The target is a Rho termination factor N-terminal domain-containing protein from Clostridium, possibly just one domain of it: MWFLHIKNNTEWDIQDKEHQNRLLKDIDYKVIEKVEETKPALDYDTLSYAEIQAIAKEKGLKYNGIKKVELIESLKEGE

The starting binder is an antibody Fv: VH: EVQLVESGGGLVQPGGSLRLSCAASGFTFSDKSMHWVRQAPGKGLEWVASIYIRSGLTYYADSVKGRFTISADTSKNTAYLQMNSLRAEDTAVYYCARLAKGYSFGYWGQGTLVTVSS VL: DIQMTQSPSSLSASVGDRVTITCRASQSDVKNLAWYQQKPGKAPKLLIYSVNKLQSGVPSRFSGSRSGTDFTLTISSLQPEDFATYYCQQNYKNLYTFGQGTKVEIK

Backbone model:
């Protein structure tokens, strides 16, 4: 959920629900709608190791000689 | 708000050791990677090391392999750079950084100065 | 390792000028390229990620492009706050390399 800090004119994407609830009550913040570049999220847990490796190779990441879980960790860091 | 704060810089003699810290806040620390980038006085940027915190997977620049060790302590939300066998050419401002979109360094600390001199 | 050769090393320009800065990768394997702005005594600031995508809060006068192994940062109309040093950065195989920097100075 996106918030604008009214006085500073800064924008914040708050994902934590408890934090969102605090900002919804804060007079210095207001909820804003942001148009973001949206891509379909891949569920890496449903893909084979070979499929994950192909994705990492396409993105220019290291894809050989590391475990599937480490590869997924690396892929998620830049998305 | 993402914040990164480096500390531990100072003056050290060649062959000496120093440990830098990067205190992180504003995100789930264990879900991310942490990176060190340095800049010698009047020079360009040089990546030094990376750690993927959940797995402990690490990467190092050739210039520091065998001398520097990156680590993280999830209980303190802090990454470390242990620097051993320091040389004059290691003199730099050391930044910690976190990745943003495109595997790019979107978040940086203020930097901490390391001076290696006799 | 991939080397990034940045040119020019420095340039002088006036407010309102179109400025171009080039990074050449030593290999065609570079998929992601970022551009950073750095002012004296400050940490670098991310401008462009993924070759041509504008970071949030960065003015639209900044743009990135690619032709083969040549990557270009363009400032369409230089502003007083744009006098700084600019760096490119690649991340092939989770190893990072910066260009040597381009200092943009007032004419």
């Amino acid at each position: 959920m996106w918030f604008l800090h009214i006085k500073n004119n800064t924008e914040w994407d708050i994902q934590d629900k408890e934090h969102q609830n605090r900002l919804l009550k804060d007079i210095d913040y207001k909820v804003i709608e942001k148009v973001e570049e949206t891509k379909p999220a891949l569920d890496y847990d449903t893909l084979s190791y070979a499929e994950i490796q192909a994705i990492a190779k396409e993105k220019g990441l290291k894809y050989n000689g590391i475990k599937k879980v480490e590869l997924i960790e690396s892929l998620k860091e830049g998305e | 708000e993402v914040q990164l704060v480096e500390s531990g810089g100072g003056l050290v003699q060649p062959g000496g050791s120093l440990r830098l810290s990067c205190a992180a806040s504003g995100f789930t620390f264990s879900d991310k990677s942490m990176h060190w980038v340095r800049q010698a006085p009047g020079k360009g940027l040089e990546w030094v090391a990376s750690i993927y915190i959940r797995s402990g997977l690490t990467y190092y620049a050739d210039s520091v392999k065998g001398r520097f060790t990156i680590s993280a302590d999830t209980s303190k939300n802090t990454a470390y750079l242990q620097m051993n066998s320091l040389r004059a050419e290691d003199t730099a401002v050391y930044y910690c950084a976190r990745l943003a979109k495109g595997y790019s360094f979107g978040y940086w600390g203020q930097g901490t100065l390391v001076t290696v001199s006799s | 390792d991939i080397q990034m050769t940045q040119s020019p090393s420095s340039l002088s320009a006036s407010v309102g000028d179109r400025v171009t800065i080039t990074c050449r990768a030593s290999q065609s394997d570079v998929k992601n390229l970022a551009w950073y702005q750095q002012k004296p005594g400050k940490a670098p600031k991310l401008l462009i990620y993924s070759v041509n995508k504008l970071q949030s809060g960065v003015p639209s006068r900044f743009s990135g492009s690619r032709s083969g192994t040549d990557f270009t940062l363009t400032i369409s109309s230089l502003q007083p706050e744009d006098f700084a040093t600019y760096y490119c950065q690649q991340n092939y195989k989770n190893l990072y390399t910066f260009g040597q920097g381009t200092k943009v100075e007032i004419k």

The site spans two helical stretches of the target, one holding Glu58 and Lys59 and the other running from Glu70 to Gly78, along with loop residues such as Gly60, Leu61 and Lys62. Binder residues are marked HC (heavy chain) or LC (light chain) and numbered sequentially along each chain; unmarked residues belong to the target. Every structure and binding outcome here comes from computation rather than experiment. Each variant is made from, and compared with, the working design, meaning the best so far.

## HC Y103K

HC Tyr103, in CDR-H3, rests against Lys59, Leu61, Leu75, Glu77 and Gly78 and hydrogen-bonds to the Leu75 backbone. Suppose someone swapped in lysine. Would that be an upgrade for binding?

No, it is a predicted downgrade, and the variant cannot be placed with confidence. A flexible, charged chain probably cannot replace a broad ring on this partly nonpolar patch.

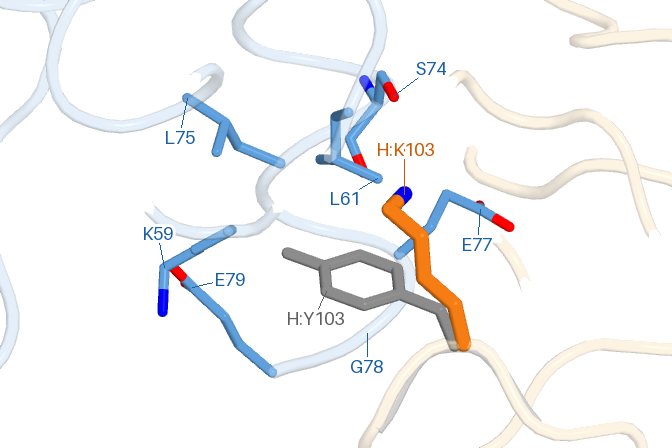
HC Y103K near Lys59, Leu61, Leu75 and Gly78, with the old side chain gray, the new one orange and target residues blue. Dashes in these pictures mark polar contacts in a single prediction; the text follows the consensus of the predictions, so the two can differ.

## HC S33E

HC Ser33, in CDR-H1, sits against Glu77 and hydrogen-bonds to it through both backbone and side chain. Should S33E go into the affinity-maturation round?

No; it is predicted to undermine binding severely. No reliable pose emerges, but glutamate would likely crowd Glu77 and repel its charge.

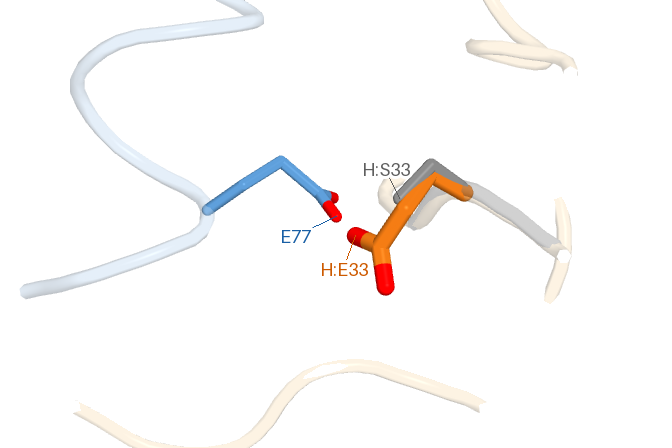
HC S33E beside Glu77.

## LC K31R

LC Lys31, in CDR-L1, lies against Lys59 and Gly60. How would K31R change engagement with the target?

Predicted engagement is essentially unchanged. Arginine touches the same residues, as might be expected of another long, positive side chain. The working design keeps lysine.

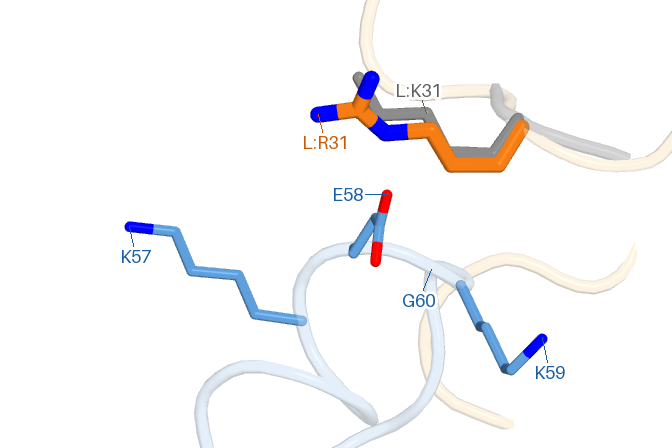
LC K31R near Glu58, Lys59 and Gly60.

## HC K101S

HC Lys101, in CDR-H3, only grazes Gly78 and Glu79. Might the K101S variant be expected to bind more poorly?

No; it should bind better, by prediction, and K101S enters the working design. Serine also makes little contact. HC Tyr103 gains a hydrogen bond to the Ser74 backbone but stops packing on Lys59 and Leu75, and HC Tyr59 leaves Lys62. This mixed exchange does not clearly explain the gain, though a smaller residue may let the loop settle better.

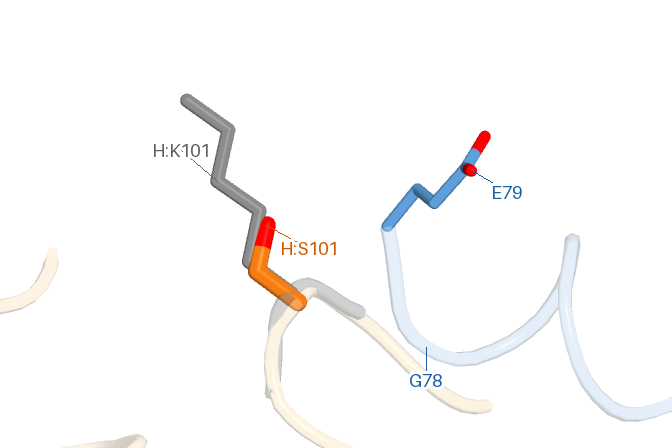
HC K101S near Gly78 and Glu79.

## HC G102D/LC L95K

HC Gly102 forms a backbone-to-backbone hydrogen bond with Gly78, while LC Leu95, in CDR-L3, has no lasting target contact. Would swapping in G102D/L95K be an upgrade?

No, the pair is a predicted downgrade. Aspartate keeps the backbone bond and lysine stays off the target. HC Lys32 now packs on Glu77, but HC Leu99 no longer does, and HC Tyr103 loses its bond to Leu75. This variant alone cannot tell which change is responsible.

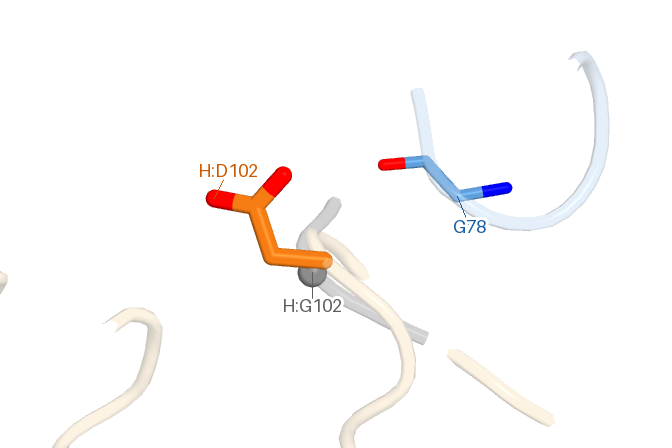
HC G102D beside Gly78.

## HC L99F

HC Leu99, in CDR-H3, packs against Glu77. Should L99F go into affinity maturation?

No; it is predicted to undermine binding. Phenylalanine still meets Glu77, but the binder shifts. HC Tyr103 gains packing on Ser74 while losing its bond to Leu75, and LC Lys31 leaves Lys59. The ring may be too bulky for the space.

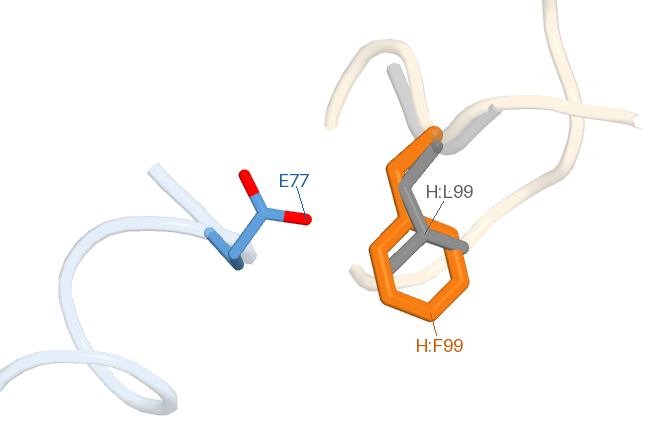
HC L99F beside Glu77.

## HC Y52A/G102Q

HC Tyr52, in CDR-H2, covers Glu73, Ser74 and Glu77, and HC Gly102 bonds to the Gly78 backbone. How would Y52A/G102Q change engagement?

It weakens predicted engagement. Glutamine keeps the backbone bond and adds another to Gly78, but alanine hardly reaches Glu73. The pose moves, costing HC Ser55 its backbone bond to Glu73 and HC Tyr103 its Leu75 bond and Glu77 packing. Losing the ring at HC 52 is a plausible cause, though neither change is tested alone.

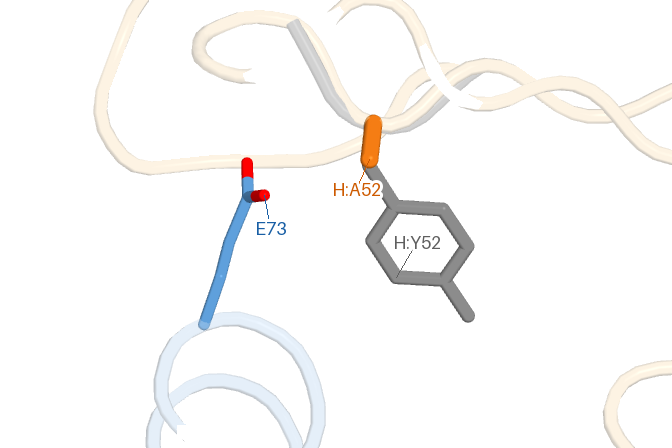
HC Y52A near Glu73.

## HC I53Y

HC Ile53, in CDR-H2, just brushes Glu73. Might I53Y be expected to bind more poorly?

Yes, much poorer binding is expected, with no trustworthy pose. So slight a contact does not explain this; perhaps the larger ring disturbs a loop whose neighboring residues hold Glu73.

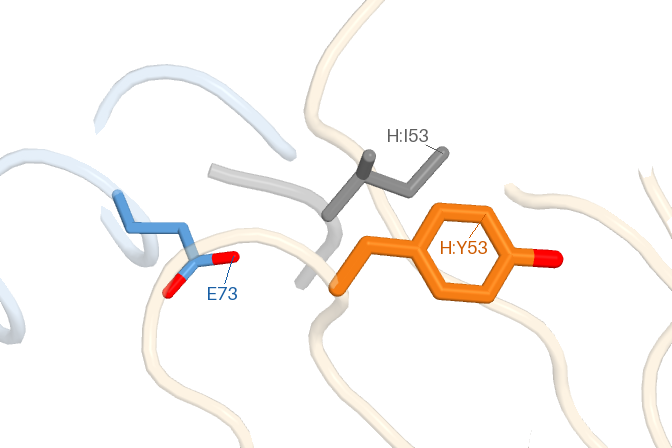
HC I53Y near Glu73.

## HC G102D

HC Gly102 meets Gly78 backbone to backbone. Suppose someone swapped in aspartate, this time alone. Would that be an upgrade?

No, the prediction is more of a wash, and glycine stays. The bond survives, as it needs no side chain. In a shifted pose, HC Lys32 packs on Glu77 and LC Asn94 on Leu61, while HC Tyr103 loses its Leu75 bond. The earlier G102D/L95K setback therefore probably comes from LC L95K, alone or in combination.

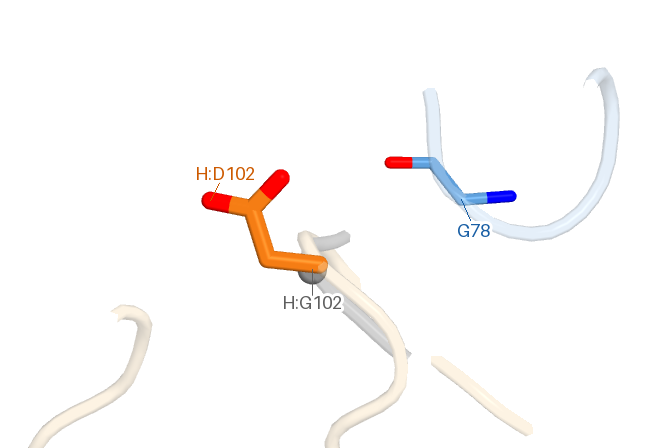
HC G102D next to Gly78.

## HC S33R/Y52S

HC Ser33 hydrogen-bonds to Glu77, and HC Tyr52 lies across Glu73, Ser74 and Glu77. Should S33R/Y52S go into affinity maturation?

No; predicted binding falls steeply, and the pose is uncertain. Arginine complements Glu77 in charge but may not fit, while serine gives up the ring's packing. The two effects cannot be separated, although both long replacements at HC 33, of opposite charge, appear in poor variants.

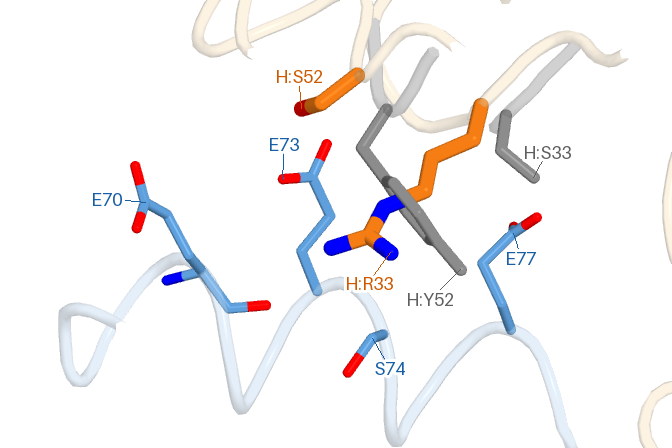
HC S33R/Y52S near Glu70, Glu73, Ser74 and Glu77.

## HC K32Y

HC Lys32, in CDR-H1, makes only marginal contact with Glu77. How would K32Y change engagement?

It greatly weakens predicted engagement, leaving no dependable pose. The contacts offer little explanation. Lysine may attract the acidic helix from a distance, or tyrosine may unsettle the adjacent HC Ser33.

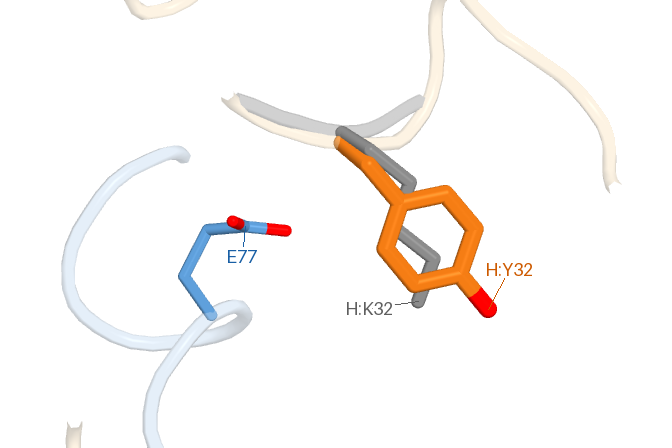
HC K32Y near Glu77.

## LC K93N

LC Lys93, in CDR-L3, bonds backbone to backbone with Gly60 and packs on Lys62. Might K93N be expected to bind more poorly?

No; predicted binding is similar, and lysine stays. Asparagine preserves both contacts. As the pose adjusts, HC Tyr59 and LC Asn94 pack on Lys62, and LC Asn32 bonds to the Lys59 backbone. The main chain seems to matter more here than the charge.

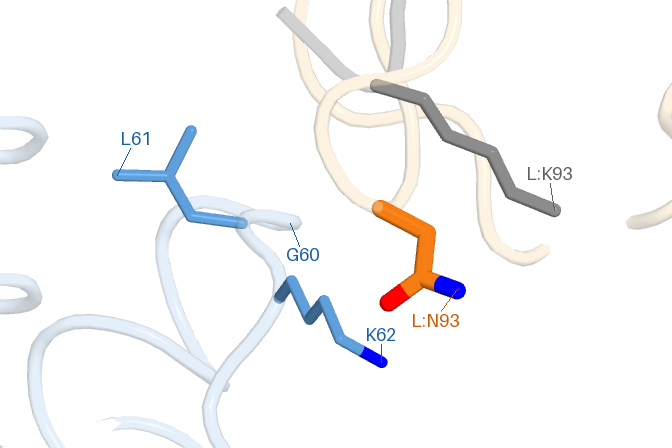
LC K93N near Gly60, Leu61 and Lys62.

## HC S55I

HC Ser55, in CDR-H2, hydrogen-bonds to Glu73 through its backbone and hydroxyl. Would swapping in isoleucine be an upgrade?

No, it is a large predicted downgrade, without a convincing pose. Isoleucine has no hydroxyl and would probably press a branched, nonpolar group against the target's carboxylates.

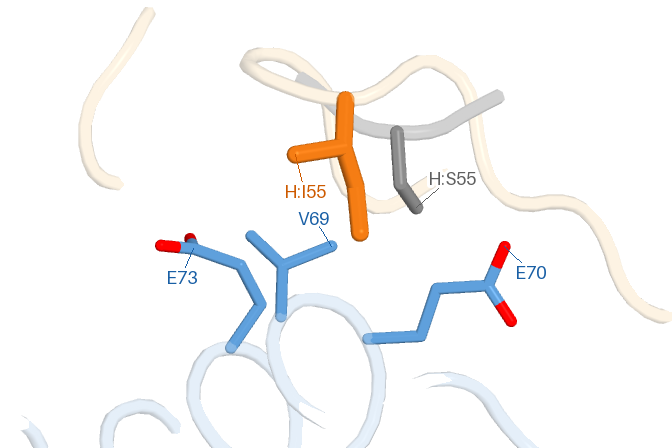
HC S55I near Val69, Glu70 and Glu73.

## HC Y52R/LC K31Y

HC Tyr52 packs on Glu73, Ser74 and Glu77, and LC Lys31 on Lys59. Should Y52R/K31Y go into affinity maturation?

Yes; it is predicted to boost binding, and both changes join the working design. Arginine forms salt bridges with Glu70, Glu73 and Glu77, packs on the first two, and hydrogen-bonds to Ser74. The new tyrosine only skims Glu58. In the shifted pose, HC Arg54 trades its backbone bond to Glu73 for packing and a salt bridge, and HC Ser55 switches from Glu73 to Glu70.

Those glutamates line one face of the helix, an inviting place for a long, positive side chain. That suggests arginine contributes, but no variant separates it from the LC change.

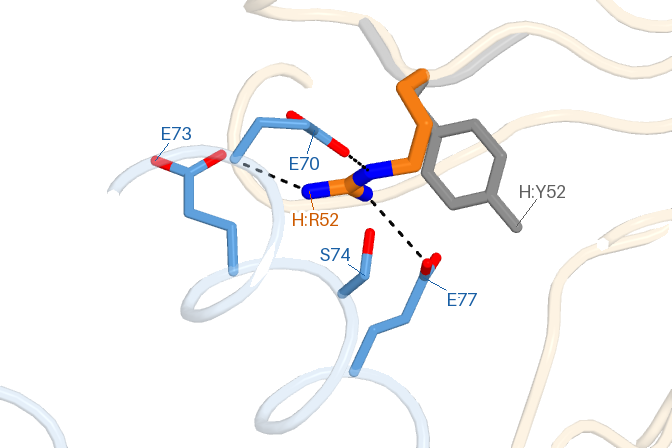
HC Y52R among Glu70, Glu73, Ser74 and Glu77.

## HC L99F, new background

HC Leu99 still packs against Glu77 in the updated working design. How would L99F change engagement now?

It again weakens predicted engagement. Phenylalanine keeps the Glu77 contact, but HC Ser101 loses a hydrogen bond it now makes to the Glu79 backbone. In both backgrounds CDR-H3 loses a bond to the target's backbone, suggesting that the extra bulk displaces the loop.

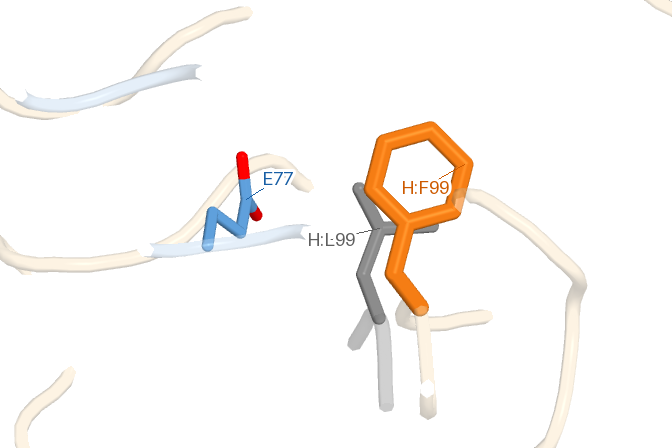
HC L99F next to Glu77.

## LC N91I

LC Asn91, in CDR-L3, lightly touches Lys59, Gly60 and Leu61. Might N91I be expected to bind more poorly?

No; tighter binding is predicted, and N91I is kept. Isoleucine packs on Gly60 and the pose shifts. HC Tyr103 regains Lys59, while LC Asn94 adds a backbone bond with Gly60 and packing on Leu61. Glycine leaves the target's backbone exposed, and a nonpolar side chain probably covers it better than an amide with no steady partner.

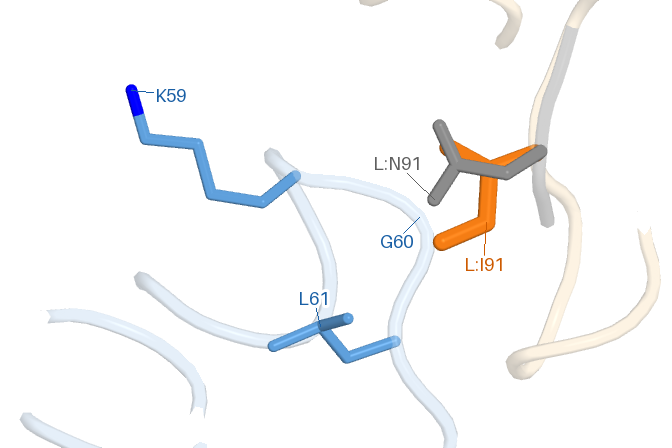
LC N91I near Lys59, Gly60 and Leu61.

## The resulting design

The best design overall carries HC Y52R/K101S and LC K31Y/N91I: VH: EVQLVESGGGLVQPGGSLRLSCAASGFTFSDKSMHWVRQAPGKGLEWVASIRIRSGLTYYADSVKGRFTISADTSKNTAYLQMNSLRAEDTAVYYCARLASGYSFGYWGQGTLVTVSS VL: DIQMTQSPSSLSASVGDRVTITCRASQSDVYNLAWYQQKPGKAPKLLIYSVNKLQSGVPSRFSGSRSGTDFTLTISSLQPEDFATYYCQQIYKNLYTFGQGTKVEIK

It is predicted to bind far better than the starting Fv, although confidence in its modelled interface is only moderate.

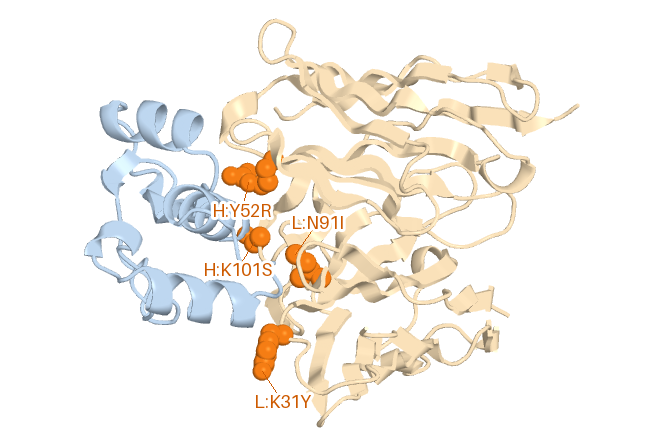
The whole final complex, with the target pale blue, the binder pale orange and side chains that differ from the start as orange spheres.

## What this target wants

Along the acidic face of Glu70, Glu73 and Glu77, the predictions favor positive charge and hydrogen-bond donors: arginine at HC 52 (gained together with LC Tyr31) and HC 54, and small serines at HC 33 and HC 55. Toward Lys59, Gly60 and Leu61 they favor packing, from tyrosine at HC 103 and isoleucine at LC 91.

The target's backbone supplies further anchors, bonding to HC Ser101, HC Gly102, HC Tyr103, LC Asn32, LC Lys93 and LC Asn94. Serine is preferred to lysine at HC 101, while HC 102, LC 31 and LC 93 tolerate some variation.

The predictions disfavor long side chains at HC 33, isoleucine at HC 55, lysine at HC 103, and aromatic rings at HC 32, 53 and 99. Small residues at HC 52 and lysine at LC 95 are also suspect, on the weaker evidence of paired changes. Even positions that scarcely touch the target can move predicted binding in either direction.